Side-chain changes in a nanobody against a Roseobacteraceae ATPase

The target was an ATPase from Roseobacteraceae, possibly just one domain of the protein, and the binder was a 117-residue nanobody. Every structure and binding effect described here was computed, and none was measured.

Target sequence: MTDHILITGCSGGGKTTLINALAKRGHLIVPEPGLRIVQDERASGGSALPWIDMAAFLWRALEMAKADLARMADQSPTVFYDRGLLDAAVGLKTLCDVPFCETLGPVFPYATRVILAPPWRNNFEQTDDRQHSFKEAKREYDSIRGAVQDLKCDIVTLPFLDIAARVAFVERTFGLKRPLGINPTNRRKP

Starting nanobody: QVQLVESGGGLVQSGDSLRLSCTASGRTIGFNFMGWYRQAPGKRRELVADINIGGVTQYADSVKGRFTISRDNTKDTVYLQMNSLKPEDTAVYYCNAISMGLRKEYWGKGTQVTVSS

The predicted pose of the binder on its target:
Amino acid sequence: MTDHILITGCSGGGKTTLINALAKRGHLIVPEPGLRIVQDERASGGSALPWIDMAAFLWRALEMAKADLARMADQSPTVFYDRGLLDAAVGLKTLCDVPFCETLGPVFPYATRVILAPPWRNNFEQTDDRQHSFKEAKREYDSIRGAVQDLKCDIVTLPFLDIAARVAFVERTFGLKRPLGINPTNRRKP
Amino acid sequence: QVQLVESGGGLVQSGDSLRLSCTASGRTIGFNFMGWYRQAPGKRRELVADINIGGVTQYADSVKGRFTISRDNTKDTVYLQMNSLKPEDTAVYYCNAISMGLRKEYWGKGTQVTVSS
Repeated sequence: MTDHILITGCSGGGKTTLINALAKRGHLIVPEPGLRIVQDERASGGSALPWIDMAAFLWRALEMAKADLARMADQSPTVFYDRGLLDAAVGLKTLCDVPFCETLGPVFPYATRVILAPPWRNNFEQTDDRQHSFKEAKREYDSIRGAVQDLKCDIVTLPFLDIAARVAFVERTFGLKRPLGINPTNRRKP
Repeated sequence: QVQLVESGGGLVQSGDSLRLSCTASGRTIGFNFMGWYRQAPGKRRELVADINIGGVTQYADSVKGRFTISRDNTKDTVYLQMNSLKPEDTAVYYCNAISMGLRKEYWGKGTQVTVSS
């Protein structure tokens, strides 16, 4: 029924900009769990933060991603996710040696075509700090890409184009038309 | 190395306004969050406000309606407009920034805000 399309890849690949542009076109979107978790933990004084307790953060992200999928289960026709269950599962496998059967379960819950945002070298040039960040972004991207391949999912690589062209690419690739309404799920959640 | 430099603190009277700013020096790829914490003597540091890279804000209940956070992504700068200041707002205000990709949290050295009655 509902096509749950995962957008993942690396930081600095333009995922958030693409998600915001899709929302402005009227598509349903779910913002990434990580930003929501960090915001919640900062408000409550909690310690489930990547620089304090990455394992706790990842388990919270997994839990939130599952809740997001359940909440959007009856939404038709398409929902885009800025990161999700796979990202948390890859993190837990890498950091804590938790197998995908315990995190993703037996059936991949998203569409088998997964959108990947590769690192954009132009975003990282000009400084040693930015070049180090590119290496980290590429490592992150390669890790997610490998997991998508291992799960026998199809990779849809975002082209290195401006945001309007990226939106057109996504809509054409998935056979989508501009939806009639705007879904308020783009707004900050309490 | 990244350094967060606050400015705009000072001594004011109850009811006055102040605008804090914080600029990240050093070369960065941008921050997932920028924000402000404060700490009064003998009290724990508390979140005042933050704003994520998508523009989503949050505020402590004690400052809602009086304080406004904003950011300029082109300058790696965050601002805190503090209106209707109260003696209870007296604290050292610390700039904070987060890069989730680098898994790093950065803190400024703080700027004193003192509100006399």

Numbering runs sequentially along each chain and follows no antibody scheme. The starting design sat against a target helix carrying Leu35, Val38, Gln39 and Arg42. The binder's Phe33 lay across the first three, while its Tyr37, Leu47, Asp50, Asn96 and Ile98 gathered around Arg42. CDR3 also reached the target's Trp51 in a nearby loop, and CDR1 extended toward the target's Thr127 and Arg130. Each candidate was made from the running best and compared with it.

Candidate 1 had serine in place of Phe33, the CDR1 residue resting on the target's Leu35, Val38 and Gln39. The predicted interaction lost a great deal of strength against the starting design, which remained the running best. No reliable bound arrangement emerged. A small, polar serine probably could not cover that largely greasy stretch of helix.

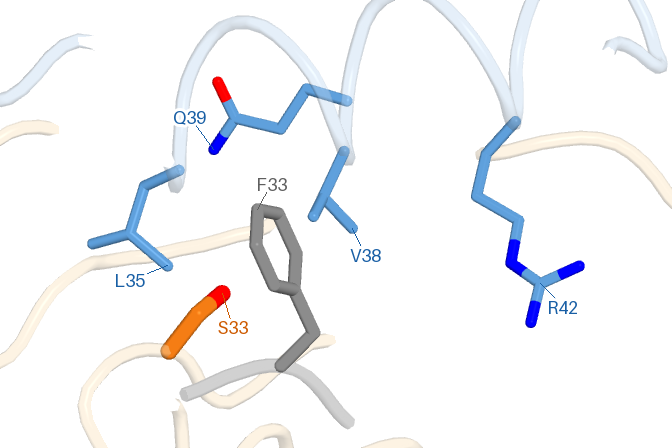
Serine in place of Phe33 near the target's Leu35, Val38, Gln39 and Arg42, with the old side chain gray, the new one orange and target residues blue. Only one of the repeated predictions is pictured each time, with dashes for its possible hydrogen bonds; the text goes by what most predictions agree on, which may be fewer bonds.

Candidate 2 put tyrosine in place of Gln58 in CDR2. The glutamine lay against the target's Gln39 and hydrogen-bonded to its backbone. Calculations indicated that the change disfavored complex formation, so it was dropped. Tyrosine touched the target's Gln39 and Ala43 but made no hydrogen bond, suggesting that the ring's packing did not repay the loss of a well-placed amide.

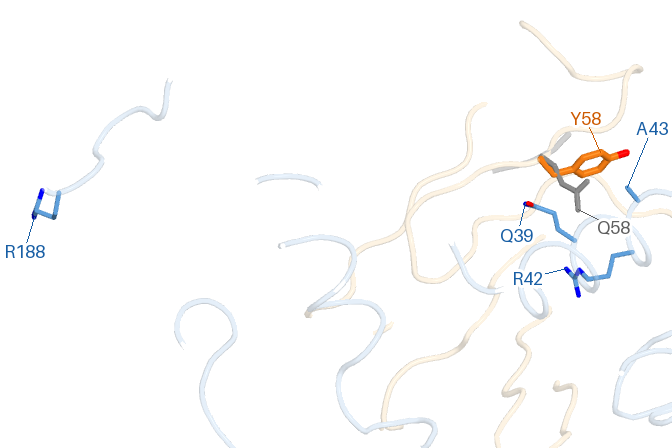
Tyrosine in place of Gln58, with the target's Gln39, Arg42, Ala43 and Arg188.

Candidate 3 introduced serine in place of Gly101, a CDR3 residue that only grazed the target's Ser11. Predicted affinity increased, and this became the running best. The serine was just as marginally in touch with Ser11, so the contacts do not explain the gain. Replacing a flexible glycine may have steadied the loop.

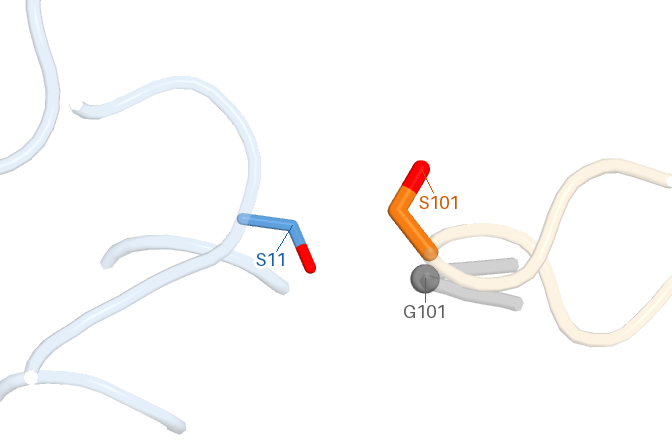
Serine in place of Gly101, beside the target's Ser11.

Candidate 4 used serine in place of Thr28 in CDR1, which in the running best just brushed the target's Thr127. There was no net effect on modelled binding, and threonine stayed. The backbones of binder residues 28 and 29 now hydrogen-bonded to the target's Arg130, while the binder's Met100 lost contact with the target's Gly34. These shifts may have cancelled, and threonine's methyl group seemed to matter little.

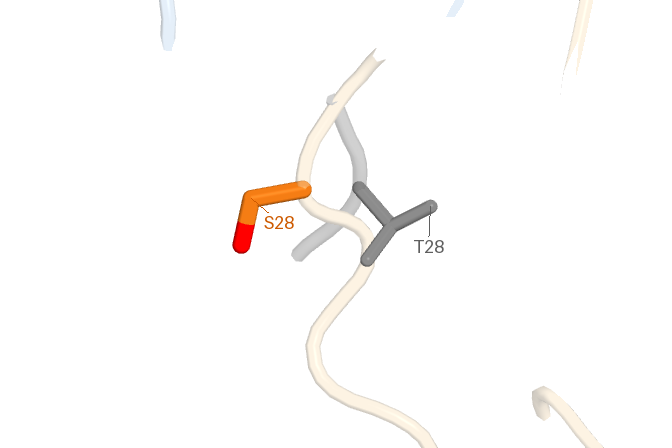
Serine in place of Thr28, with the old binder laid onto the new pose and no target residue near enough to draw.

Candidate 5 combined valine in place of Ile29 with glutamine in place of Asn96. Ile29 had no persistent target contact, whereas Asn96 hydrogen-bonded to the target's Arg42. Predicted binding came out worse than for the running best, and neither change was kept. Valine likewise stayed off the target. Glutamine preserved the hydrogen bond, and the binder's Asp50 gained one to Gln39, but its Leu47 lost contact with Arg42 and its Glu105 lost a salt bridge to that arginine. The longer amide may have disturbed the group around Arg42, though the two changes were not separated.

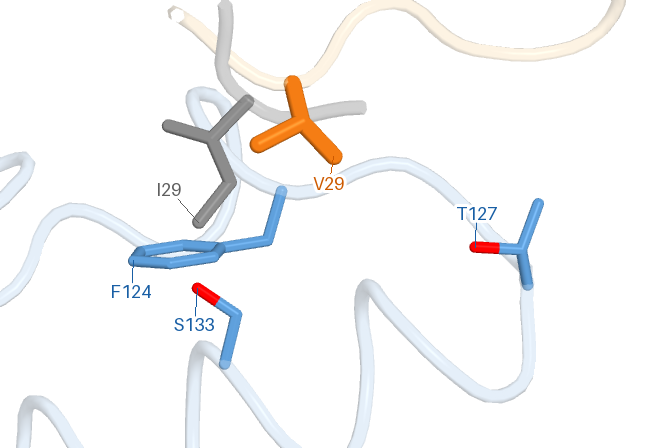
Valine in place of Ile29, with the target's Phe124, Thr127 and Ser133.

Candidate 6 carried tyrosine in place of Ile29 and lysine in place of Glu105. Ile29 lacked a stable contact, but Glu105 in CDR3 formed a salt bridge with the target's Arg42 and both leaned on and hydrogen-bonded to Trp51. The pair was expected to weaken binding sharply and was discarded. The complex could not be modelled with confidence. A positive lysine facing arginine is the likelier cause, although the bulky tyrosine may have contributed.

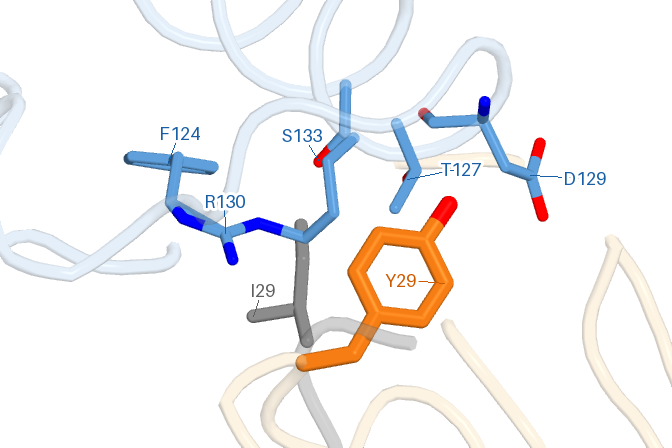
Tyrosine in place of Ile29, with the target's Phe124, Thr127, Asp129, Arg130 and Ser133.

Candidate 7 paired serine in place of Ile29, which had no lasting hold on the target, with glutamine in place of the binder's Gly35, which lay just within reach of the target's Arg42. The modelled interaction was far weaker than that of the running best, which stood. No dependable pose was found. Glutamine may have crowded the space that Arg42 occupied, or losing isoleucine may have unsettled CDR1.

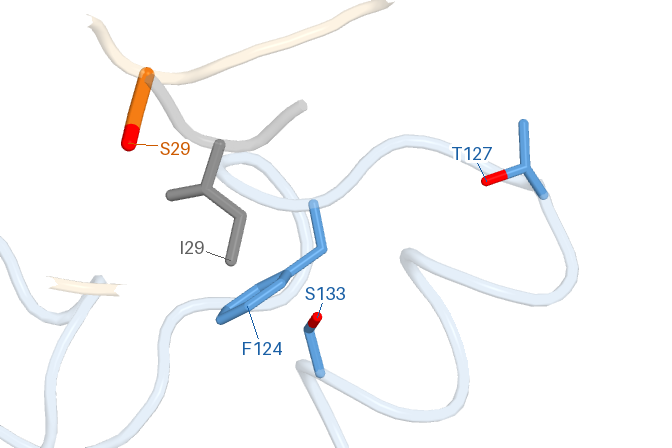
Serine in place of Ile29, with the target's Phe124, Thr127 and Ser133.

Candidate 8 had valine in place of Phe33 and asparagine in place of Gly54. Phe33 covered the target's Leu35, Val38 and Gln39, while Gly54 in CDR2 made no consistent contact. Calculations indicated that the pair favored complex formation, and both changes went forward. Valine touched only Gln39, and asparagine skimmed the target's Thr16, Asn20 and Leu35. The binder's Asp50 and Asn52 gained hydrogen bonds to Gln39, with Asn52 also packing against it, while Asp50 and Ile98 let go of Arg42. Unlike serine, valine kept position 33 hydrophobic, and its compactness may have let CDR2 close around Gln39. Neither change can be credited alone.

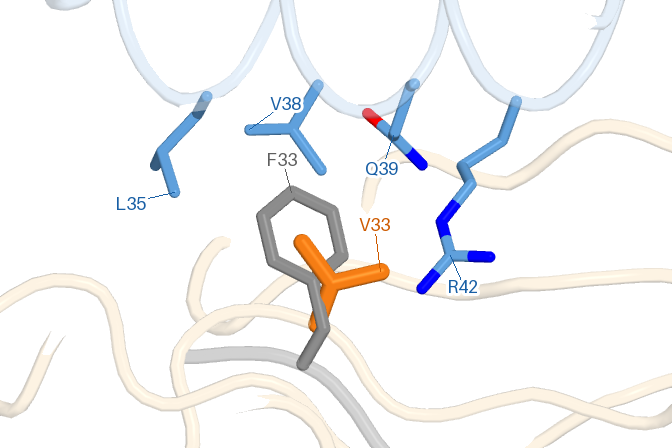
Valine in place of Phe33, with the target's Leu35, Val38, Gln39 and Arg42.

Candidate 9 put threonine in place of Asn52, which now lay against the target's Gln39 and hydrogen-bonded to it. Predicted affinity stayed about where it was, so asparagine was retained. Threonine gave up the hydrogen bond but contacted both Leu35 and Gln39, perhaps a roughly even trade of polar contact for packing.

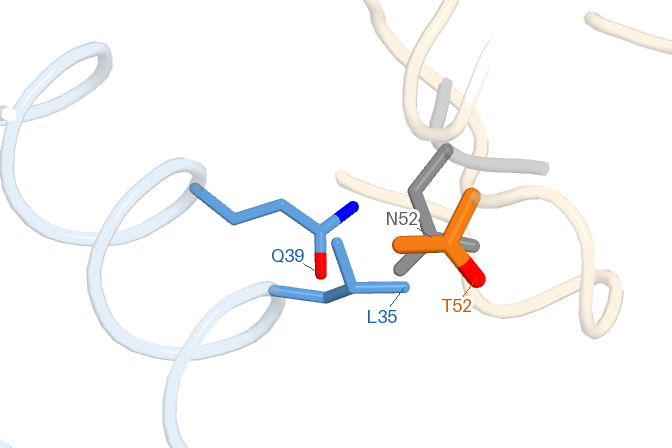
Threonine in place of Asn52, with the target's Leu35 and Gln39.

Candidate 10 brought in tyrosine in place of Asp50 and valine in place of Glu105. Asp50 hydrogen-bonded to the target's Gln39, and Glu105 engaged Arg42 and Trp51. What followed for predicted binding was severe impairment, and the running best was unchanged. The modelling gave no trustworthy complex. Removing both acids probably left Arg42 without a countercharge, and the tyrosine may also have been too large.

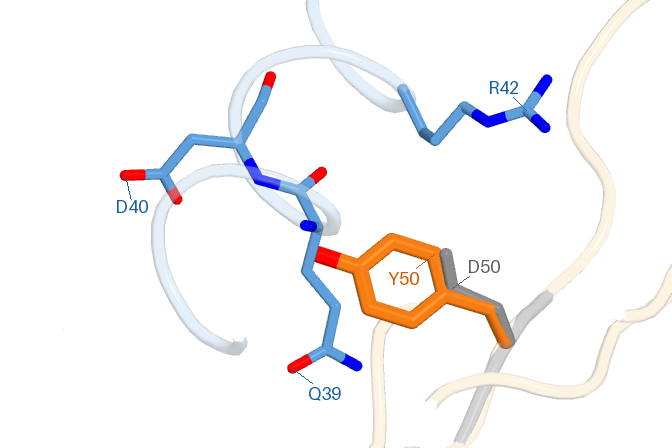
Tyrosine in place of Asp50, with the variant laid onto the earlier design's pose beside the target's Gln39, Asp40 and Arg42.

Candidate 11 had aspartate in place of Ile98, a CDR3 residue resting against the target's Trp51. Against the running best, computed binding was far worse, and the change was dropped. No convincing bound structure resulted. Although Arg42 was nearby, the likely problem was the cost of burying a carboxylate beside the target's nonpolar Val38 and Trp51.

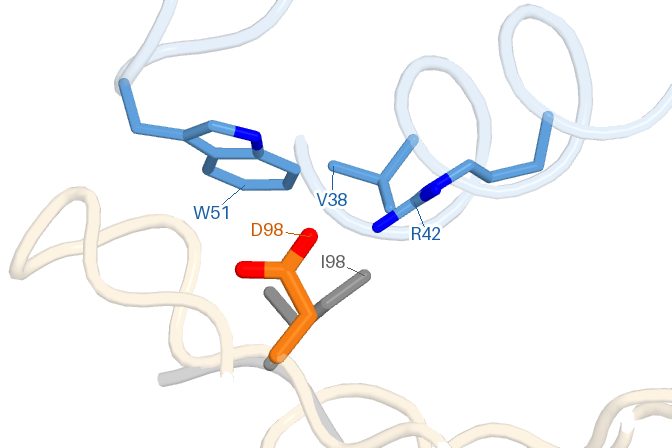
Aspartate in place of Ile98, with the variant laid onto the earlier design's pose beside the target's Val38, Arg42 and Trp51.

Candidate 12 combined serine in place of Arg27, then without a firm target contact, and lysine in place of Asn52, a hydrogen-bond partner of the target's Gln39. The prediction was that these weakened binding greatly, so both were set aside. Serine only grazed the target's Arg130. Lysine still lay against Gln39, but the hydrogen bonds to that residue from binder positions 50, 52, 56 and 58 disappeared. The binder gained a backbone hydrogen bond from Gln1 to the target's Asp129 and packing between Ile98 and Arg42, apparently poor compensation. Since threonine was tolerated at 52, lysine's length or charge may have disrupted its neighbors, though the serine cannot be cleared.

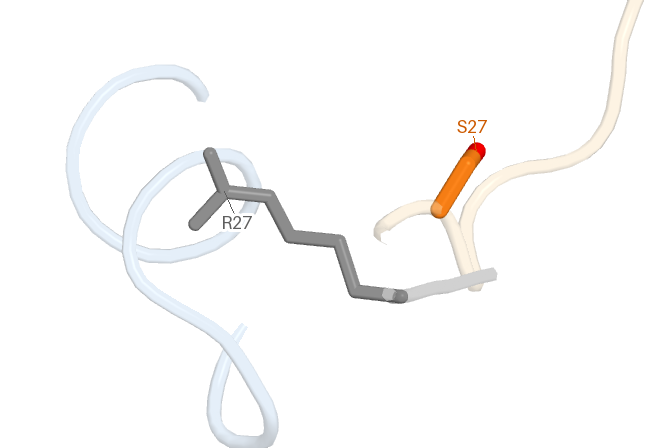
Serine in place of Arg27, with the old binder laid onto the new pose and no target residue within drawing range.

Candidate 13 used proline in place of Val56, whose backbone hydrogen-bonded to the target's Gln39. The interaction was predicted to lose strength against the running best, and valine stayed. The contacts offer no explanation: the backbone bond survived, and the binder's Asp50 and Ile98 regained Arg42 while Asn52 reached Leu35. Proline may have strained CDR2.

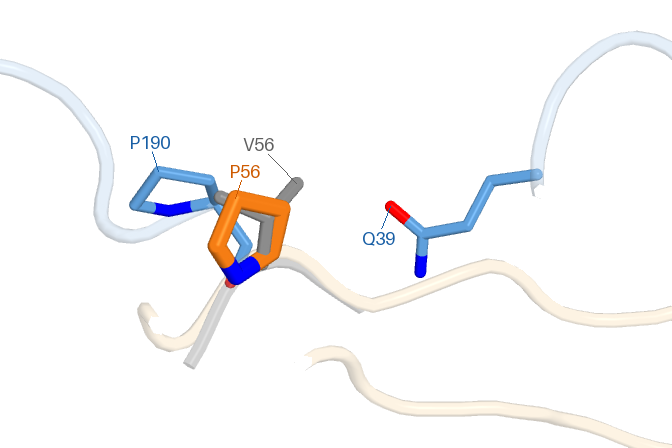
Proline in place of Val56, with the target's Gln39 and Pro190.

Candidate 14 had isoleucine in place of Val33, which touched the target's Gln39, and glycine in place of Ile98, which touched Trp51. Calculations indicated that the pair favored complex formation, making it the running best. Ile33 spanned the target's Val38, Gln39, Arg42 and Trp51, while Gly98 scarcely met Trp51. The binder's Asp50 recovered its salt bridge to Arg42, although Tyr37 lost its hydrogen bond there and Met100 left the target's Phe57. Glycine plausibly opened room that Ile33 filled, without introducing a charge as aspartate had. The changes were only assessed together.

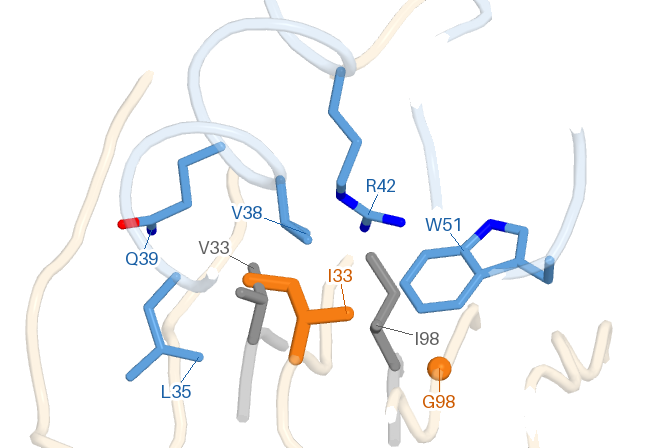
Isoleucine in place of Val33 and glycine in place of Ile98, with the target's Leu35, Val38, Gln39, Arg42 and Trp51.

Candidate 15 introduced asparagine in place of Met100 and arginine in place of Glu105. Met100 nestled against the target's Gly34, Leu35, Val38 and Pro50, and Glu105 still held Arg42 and Trp51. Predicted affinity fell steeply, and neither change was kept. No pose could be assigned with confidence. A polar amide on a hydrophobic patch and a positive charge facing Arg42 could each have been responsible.

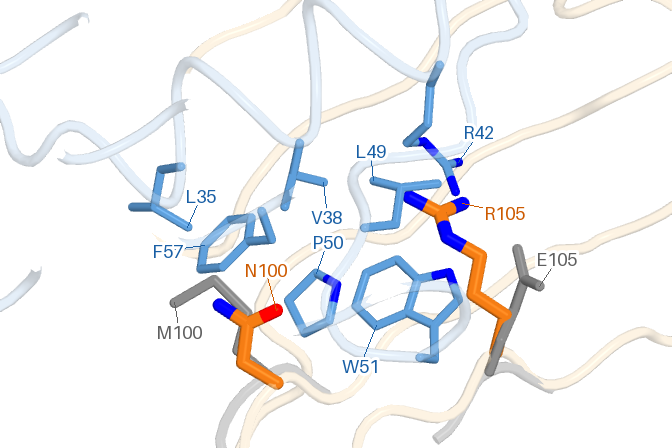
Asparagine in place of Met100 and arginine in place of Glu105, with the variant laid onto the earlier design's pose beside the target's Leu35, Val38, Arg42, Leu49, Pro50, Trp51 and Phe57.

The best design overall was candidate 14, which differed from the start by Ile33, Asn54, Gly98 and Ser101. Its predicted binding was far better than the starting design's, and its interface was modelled with confidence.

Final nanobody: QVQLVESGGGLVQSGDSLRLSCTASGRTIGFNIMGWYRQAPGKRRELVADININGVTQYADSVKGRFTISRDNTKDTVYLQMNSLKPEDTAVYYCNAGSMSLRKEYWGKGTQVTVSS

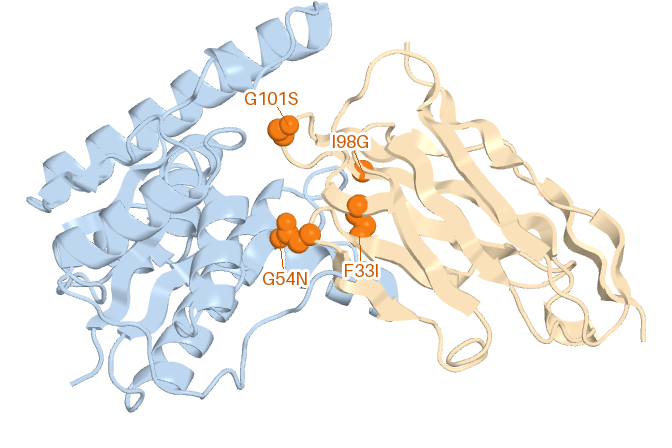
The whole final complex, with the target pale blue, the binder pale orange and side chains that differ from the start as orange spheres.

The predictions favored a binder that surrounded the target's Gln39 and Arg42 with polar partners and covered the neighboring hydrophobic surface. For Arg42, that meant the binder's acidic Asp50 and Glu105, the short amide of Asn96, and packing from Tyr37 and Leu47. Glu105 also held Trp51, and every candidate replacing it fared far worse, though always alongside another change. For Gln39, the predictions favored hydrogen bonds from Asp50, Gln58 and the Val56 backbone, with a compact asparagine or threonine at 52.

The nonpolar surface of the target's Leu35, Val38, Pro50 and Trp51 was best served by Met100 and a hydrophobic residue at 33, especially isoleucine paired with Gly98. Ser101 helped for unclear reasons, and Asn54 was never assessed alone. The predictions argued against serine at 33, aspartate at 98, tyrosine at 58 and proline at 56. Less directly, from paired changes, they also argued against positive charge at 52 or 105, added bulk at 35, 50 or 96, and a polar residue at 100.